The target is a DUF2948 family protein from Asticcacaulis, or possibly one domain of it. Its binding site combines a short strand, a helix and neighbouring loops.

Target sequence: MFGKPPLKPIRLMAEAVDDVPPISALVQDAALRFGDMAYDRAGRHFTVRMNRFCHEAPGRQPLRAPSVLRISGVDKVQIRGMDTKNGQQPLSLLDVSVEALEAPAAVLTLRFAGEGPRDIRIETECIDVLLLDLAAPHRAKSAPHHG

The starting design is a 94-residue minibinder: DKELKKKLKEARKILREYVKKNYKNILGLLLSAQPVDEDGEKKLSVRVFIIYRPDKDDDDGKPKVLQLETIADEFDVDKAVKDGKKAIKEVADN

Folding the sequences together gives this model.
């Protein structure tokens, strides 16, 4: 029987189209800076280091955890609506969407808050996404400015 | 490992089909099972993540997440499906 919600780090994989929307919900409102993202072309990874808001926390507790979203099998990365020369630019991740191409290839799109289109489009040979909390959740500041 | 992945996929498929037939406000779900050591015994931490849209507008209409855990000796597809449906019903009724 499923019992009480845990306050433990998350480790989740997405390997299919239907696995992406739950990952998207879990990373919503994650706070990061542009420089916290990296494209390792040789290793074919795109990584996002972020301060994830723990939507899964019971009782609407405002908890955050340092987390990594790693997308593997990356063929191409396109960045839109962001200043790629400003690694300190604060960003808020809104969602992750997936568009299936000729199987098993897909496009994953990271969409960020802001005026106009602000996204990163990632072409992949397959869906291979890891969401990993690096530490247990901690209490977040509850303010309208940054997370 | 391969057998656990197969069972997880089976249970997840059944629960997703159940959701599609019965509930429009459940947007998705994930199941996970990870080994844990509990007092020197090998157990599994089985978690369900249910993404849902609340019926009330007091939460700005954004999707919410319910995470539940059970600790088990092994993963049982029928039990996970039965328990998952109960969790889905509780979310959908609120």

Every structure and outcome here is a computed prediction, and none rests on a binding measurement.

At the start, the binder's sheet lays Leu30, Phe49, Ile51 and Val65 against a largely nonpolar target surface, which includes Ile10 and Leu12 on the strand and Pro22, Ile23, Ala25 and Leu26 on the helix. Basic side chains on the binder's first helix meet the target's Glu15, Asp18 and Asp19. Each candidate makes replacements in the binder and is compared with the current lead, initially the starting design.

## Candidate 1: Ile51Gly

What happens when Ile51Gly removes a side chain from the binder's second strand?

Result: The candidate ranks better and becomes the current lead. Isoleucine rests on target Pro22 and Ala25, whereas glycine only grazes Pro22. The binder shifts, bringing its Leu27 onto target Pro21 and its Ser45 onto target Lys8, while its Arg12 trades target Asp19 for Glu15. Removing bulk may let the sheet settle more favorably.

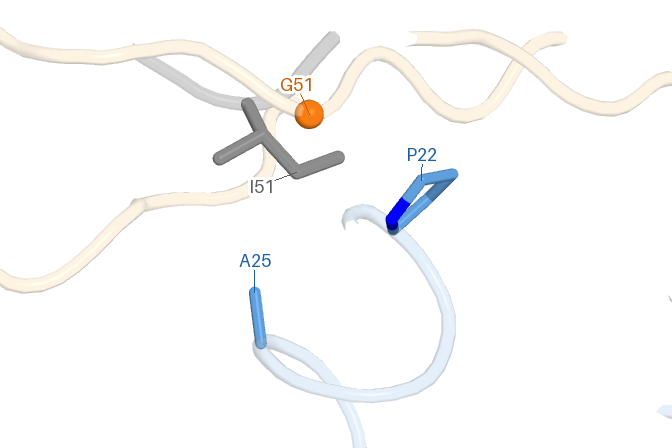
Ile51Gly beside target Pro22 and Ala25, with the old side chain gray, the new residue orange and target residues blue. Here and below, any dashes link polar atoms that lie close in one sampled model; a bond that most other predictions lack is treated as absent in the text.

## Candidate 2: Leu30Lys

How does Leu30Lys, a positive charge on the first strand, fare?

Result: It ranks far worse. Leucine nestles among target Leu12, Asp19, Pro22 and Ile23. Lysine forms a salt bridge with Asp19 and a hydrogen bond to the target's Met13 backbone, but these apparently cannot repay the lost nonpolar packing.

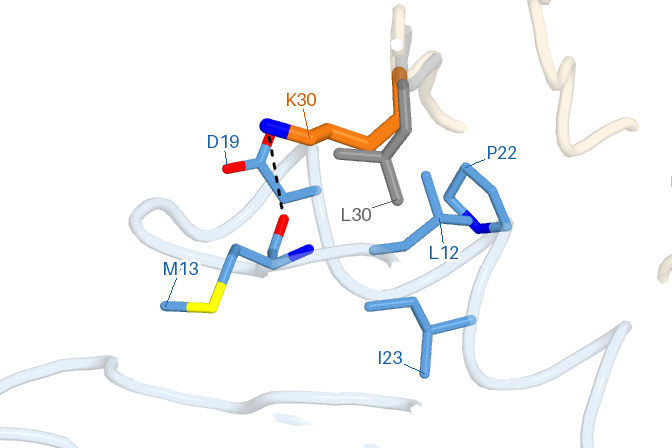
Leu30Lys among target Leu12, Met13, Asp19, Pro22 and Ile23.

## Candidate 3: Leu27Ile and Ser32Gly

What do Leu27Ile and Ser32Gly do together on the first strand?

Result: The pair ranks worse. Binder position 27 still meets target Pro21, and position 32 loses only a faint contact with target Arg11. The contacts do not explain the decline, though glycine may make the strand less stable.

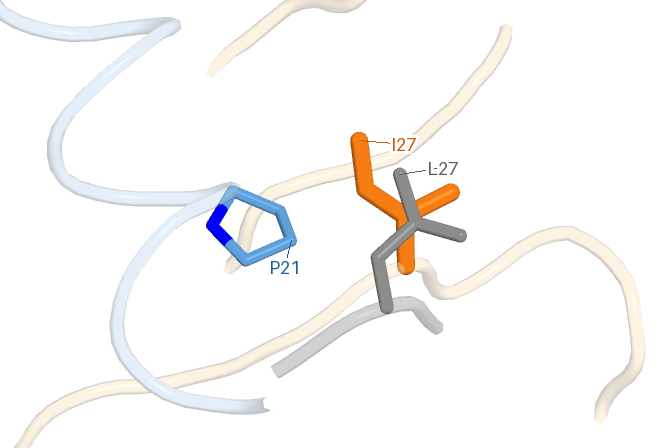
Leu27Ile beside target Pro21.

## Candidate 4: Val65Ile

Does Val65Ile, one extra carbon on the third strand, change the ranking?

Result: The ranking is about the same, and valine stays. Isoleucine keeps valine's contacts with target Ala25, Leu26 and His55 and adds Pro22 and Glu56, while binder Phe49 lets go of Glu56. There seems to be room for the carbon but little reward.

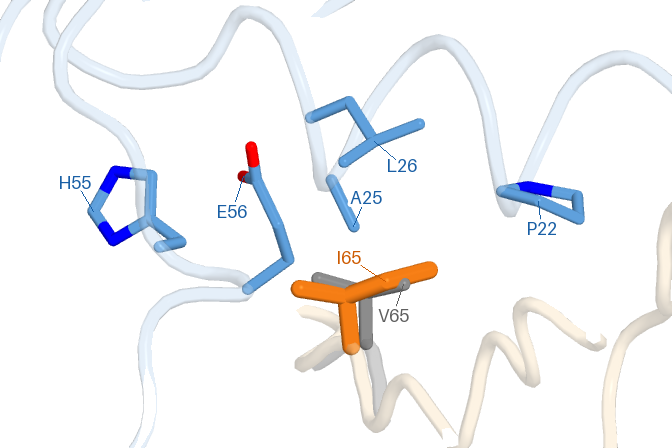
Val65Ile with target Pro22, Ala25, Leu26, His55 and Glu56.

## Candidate 5: Ser45Thr and Arg47Leu

What follows from placing Ser45Thr and Arg47Leu on the second strand?

Result: This design ranks far worse. Threonine still lies against target Lys8, but leucine hardly reaches it and cannot reproduce arginine's hydrogen bonds to the backbone of target Lys8 and Pro9. Their loss is a plausible cause, although neither replacement is tested alone.

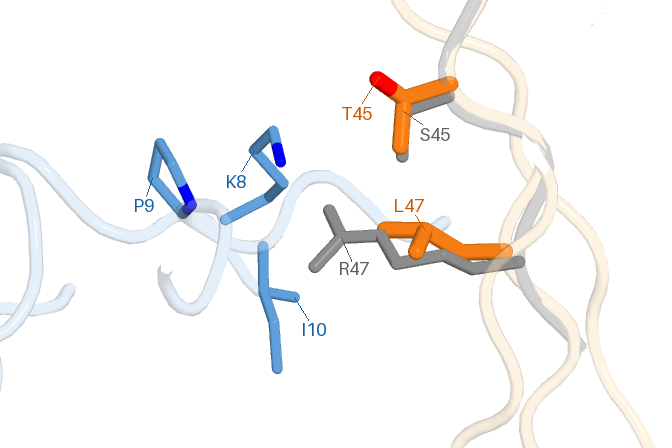
Arg47Leu and Ser45Thr near target Lys8, Pro9 and Ile10.

## Candidate 6: Gly28Ala

What does a methyl group, added to the first strand by Gly28Ala, do?

Result: The candidate ranks far worse. Glycine only skims target Asp18 and Pro22, whereas alanine presses on Pro21 and Pro22. The binder moves, its Leu27 leaves target Pro21, and its salt bridges rearrange. Even a methyl may be too large where the sheet passes this helix.

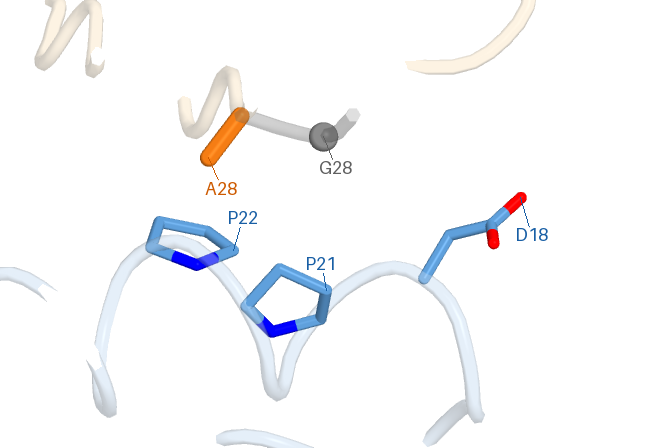
Gly28Ala beside target Asp18, Pro21 and Pro22.

## Candidate 7: Leu30Met

How does Leu30Met, a longer and more flexible first-strand side chain, compare?

Result: It ranks about level with the current lead and is not kept. Methionine retains leucine's partners and also reaches target Met13 and Ala14. Set beside the lysine result, this suggests that preserving the nonpolar packing matters more than extending it.

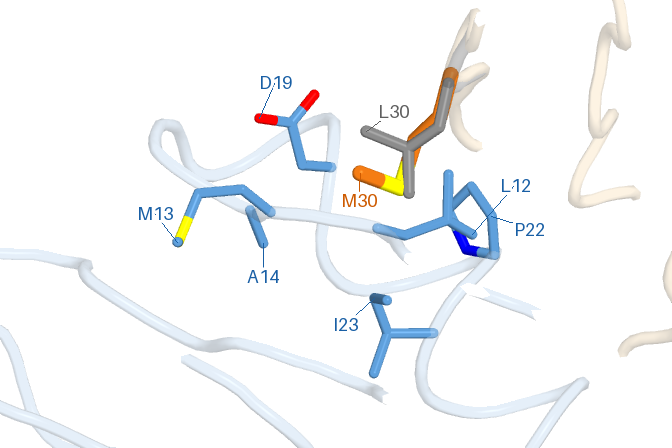
Leu30Met among target Leu12, Met13, Ala14, Asp19, Pro22 and Ile23.

## Candidate 8: Ser32Val and Ser45Trp

What if Ser32Val and Ser45Trp enlarge side chains on the first and second strands?

Result: Together they rank far worse. Valine makes firmer contact with target Leu12, and tryptophan stays on target Lys8. However, binder Val36 loses its contact with Lys8, and binder Arg47 loses its hydrogen bond to that residue's backbone. Tryptophan may crowd its neighbours, but valine could also contribute.

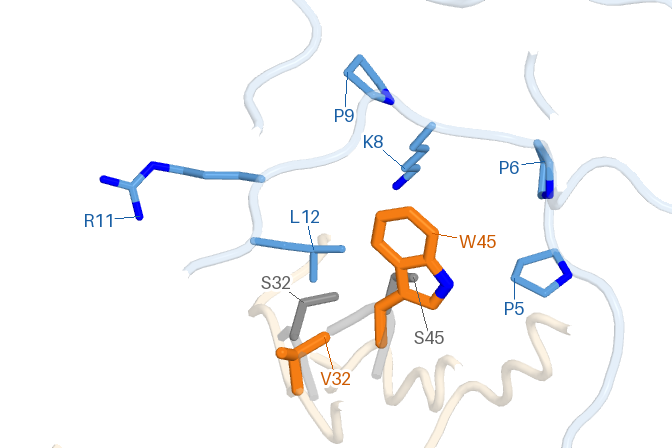
Ser45Trp and Ser32Val near target Lys8, Pro9, Arg11 and Leu12.

## Candidate 9: Lys20Asp and Val65Ile

What happens when Lys20Asp reverses a charge on the first helix, alongside Val65Ile?

Result: The ranking hardly moves, and neither replacement is adopted. Aspartate gives up lysine's salt bridge with target Asp18, while isoleucine again adds target Pro22 and Glu56. Since Val65Ile alone is also neutral, this salt bridge appears dispensable.

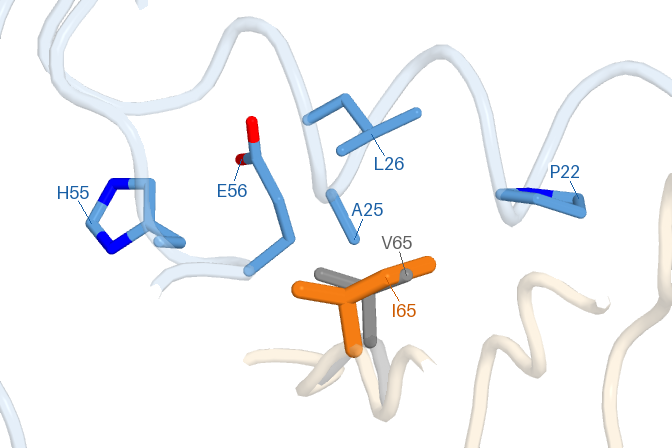
Val65Ile amid target Pro22, Ala25, Leu26, His55 and Glu56.

## Candidate 10: Val65Ser

How does the design respond to Val65Ser, a small polar residue on the third strand?

Result: It ranks far worse. Serine scarcely reaches target Ala25 and Leu26 and loses His55. With valine and isoleucine performing alike, the position seems to need enough nonpolar bulk to cover this patch. Both also suit a strand better than serine does.

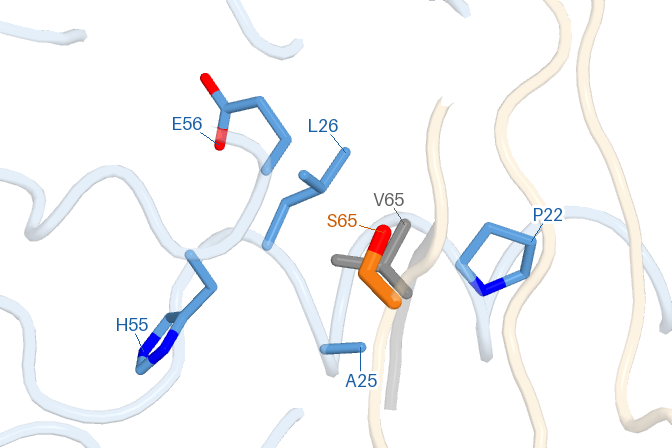
Val65Ser with target Pro22, Ala25, Leu26, His55 and Glu56.

## Candidate 11: Leu27Ala and Phe49Trp

What comes of trimming the first strand with Leu27Ala while Phe49Trp enlarges a ring on the second?

Result: The combination ranks worse. Alanine still meets target Pro21, and tryptophan keeps target Ile10, Leu12, Leu26 and Glu56. Elsewhere, binder Arg47 loses target Lys8 and binder Val65 loses target His55. The larger ring may disturb its neighbours, though the two replacements cannot be separated.

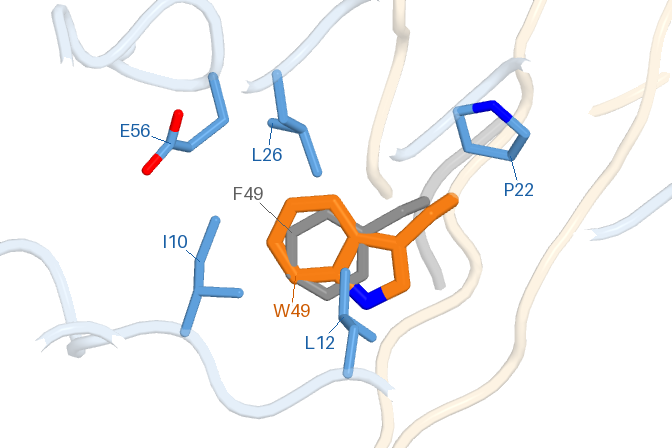
Phe49Trp among target Ile10, Leu12, Pro22, Leu26 and Glu56.

## Candidate 12: Leu27Lys and Leu30Phe

Where do Leu27Lys and Leu30Phe, a charge and a ring on the first strand, leave the design?

Result: It ranks far worse than the current lead. Lysine largely withdraws from target Pro21. Phenylalanine gains target Met13 and Ala14 but, unlike methionine, loses Ile23. Either loss of packing against the target helix could be responsible.

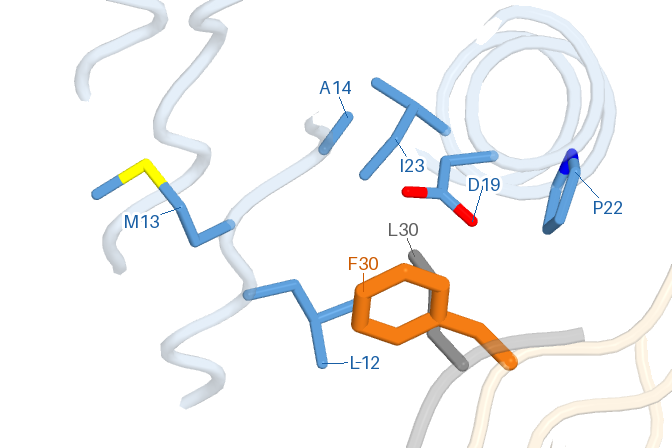
Leu30Phe among target Leu12, Met13, Ala14, Asp19, Pro22 and Ile23.

## Candidate 13: Lys9Arg and Leu29Arg

What is the effect of Lys9Arg on the first helix with Leu29Arg on the first strand?

Result: The candidate ranks worse. Marginal contacts become salt bridges, from binder Arg9 to target Glu15 and from binder Arg29 to target Asp18, while binder Lys20 loses its bridge to Asp18. The new pairs may not repay the cost of drawing charges away from water.

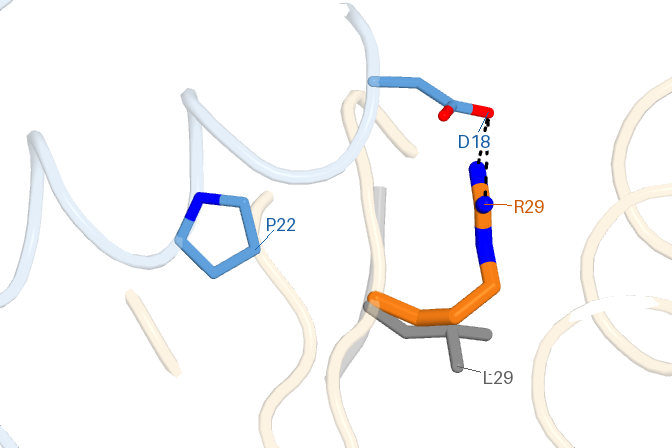
Leu29Arg near target Asp18 and Pro22.

## Candidate 14: Pro63Ile and Gln67Met

How do Pro63Ile in a loop and Gln67Met on the third strand fare?

Result: This pair ranks better and is carried into the current lead. Proline only brushes target Ala25 and Gln28, whereas isoleucine settles on Pro21. Methionine keeps glutamine's contact with target Glu56, and binder Lys62 gains a hydrogen bond to target His146. Added nonpolar packing may help, but neither replacement can be credited alone.

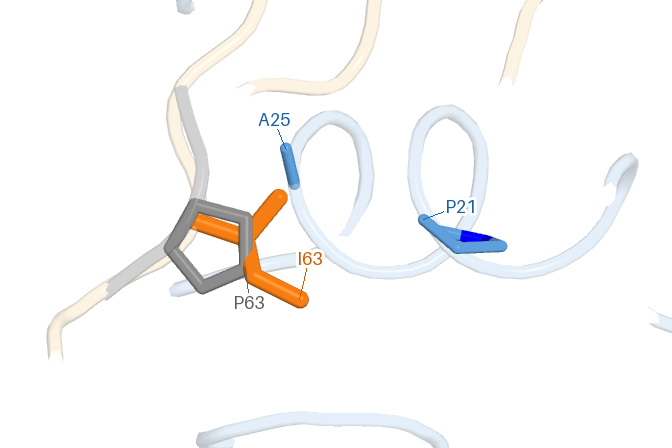
Pro63Ile beside target Pro21 and Ala25.

## Candidate 15: Phe49Leu and Glu69Arg

What happens with Phe49Leu on the second strand and Glu69Arg on the third?

Result: The design ranks worse, so the current lead stands. Leucine picks up target Pro22 but loses the ring's contacts with Ile10 and Glu56. Arginine remains against target Lys8, turning a salt bridge into a meeting of like charges, and binder Val36 and Ser45 lose contact with that lysine. Either change could be costly.

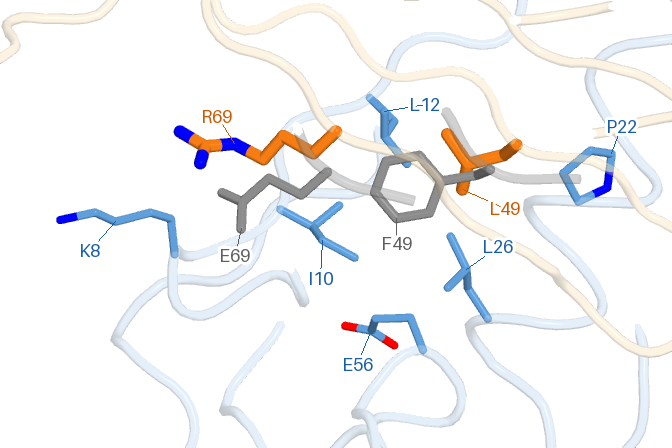
Phe49Leu and Glu69Arg with target Lys8, Ile10, Leu12, Pro22, Leu26 and Glu56.

## What the predictions favor

The best design is candidate 14, which carries Ile51Gly, Pro63Ile and Gln67Met. It ranks far better than the start, and its interface is predicted with confidence.

Final sequence: DKELKKKLKEARKILREYVKKNYKNILGLLLSAQPVDEDGEKKLSVRVFIGYRPDKDDDDGKIKVLMLETIADEFDVDKAVKDGKKAIKEVADN

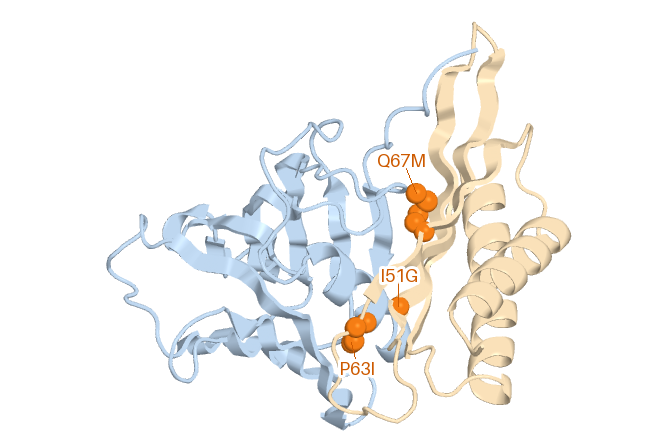
The final complex, with the target pale blue, the binder pale orange and side chains that differ from the start as orange spheres.

The predictions favor a closely fitted nonpolar sheet face. That means leucine or methionine at binder position 30 against target Leu12, Pro22 and Ile23, and valine or isoleucine at binder position 65 over target Ala25 and Leu26. Glycine is preferred at binder positions 28 and 51, probably to leave room for the target helix.

Paired replacements give less certain support to binder Phe49 across target Ile10, Leu12 and Leu26, binder Leu27 and Ile63 on target Pro21, and binder Met67 on target Glu56. Around target Lys8, they favor keeping the binder's small Ser45, hydrogen-bonding Arg47 and acidic Glu69.

The predictions argue against a charge at binder position 30, a small polar residue at 65, and added bulk at 28. Extra salt bridges to the target's acidic patch are no dependable route to a better ranking, especially when they replace nonpolar packing.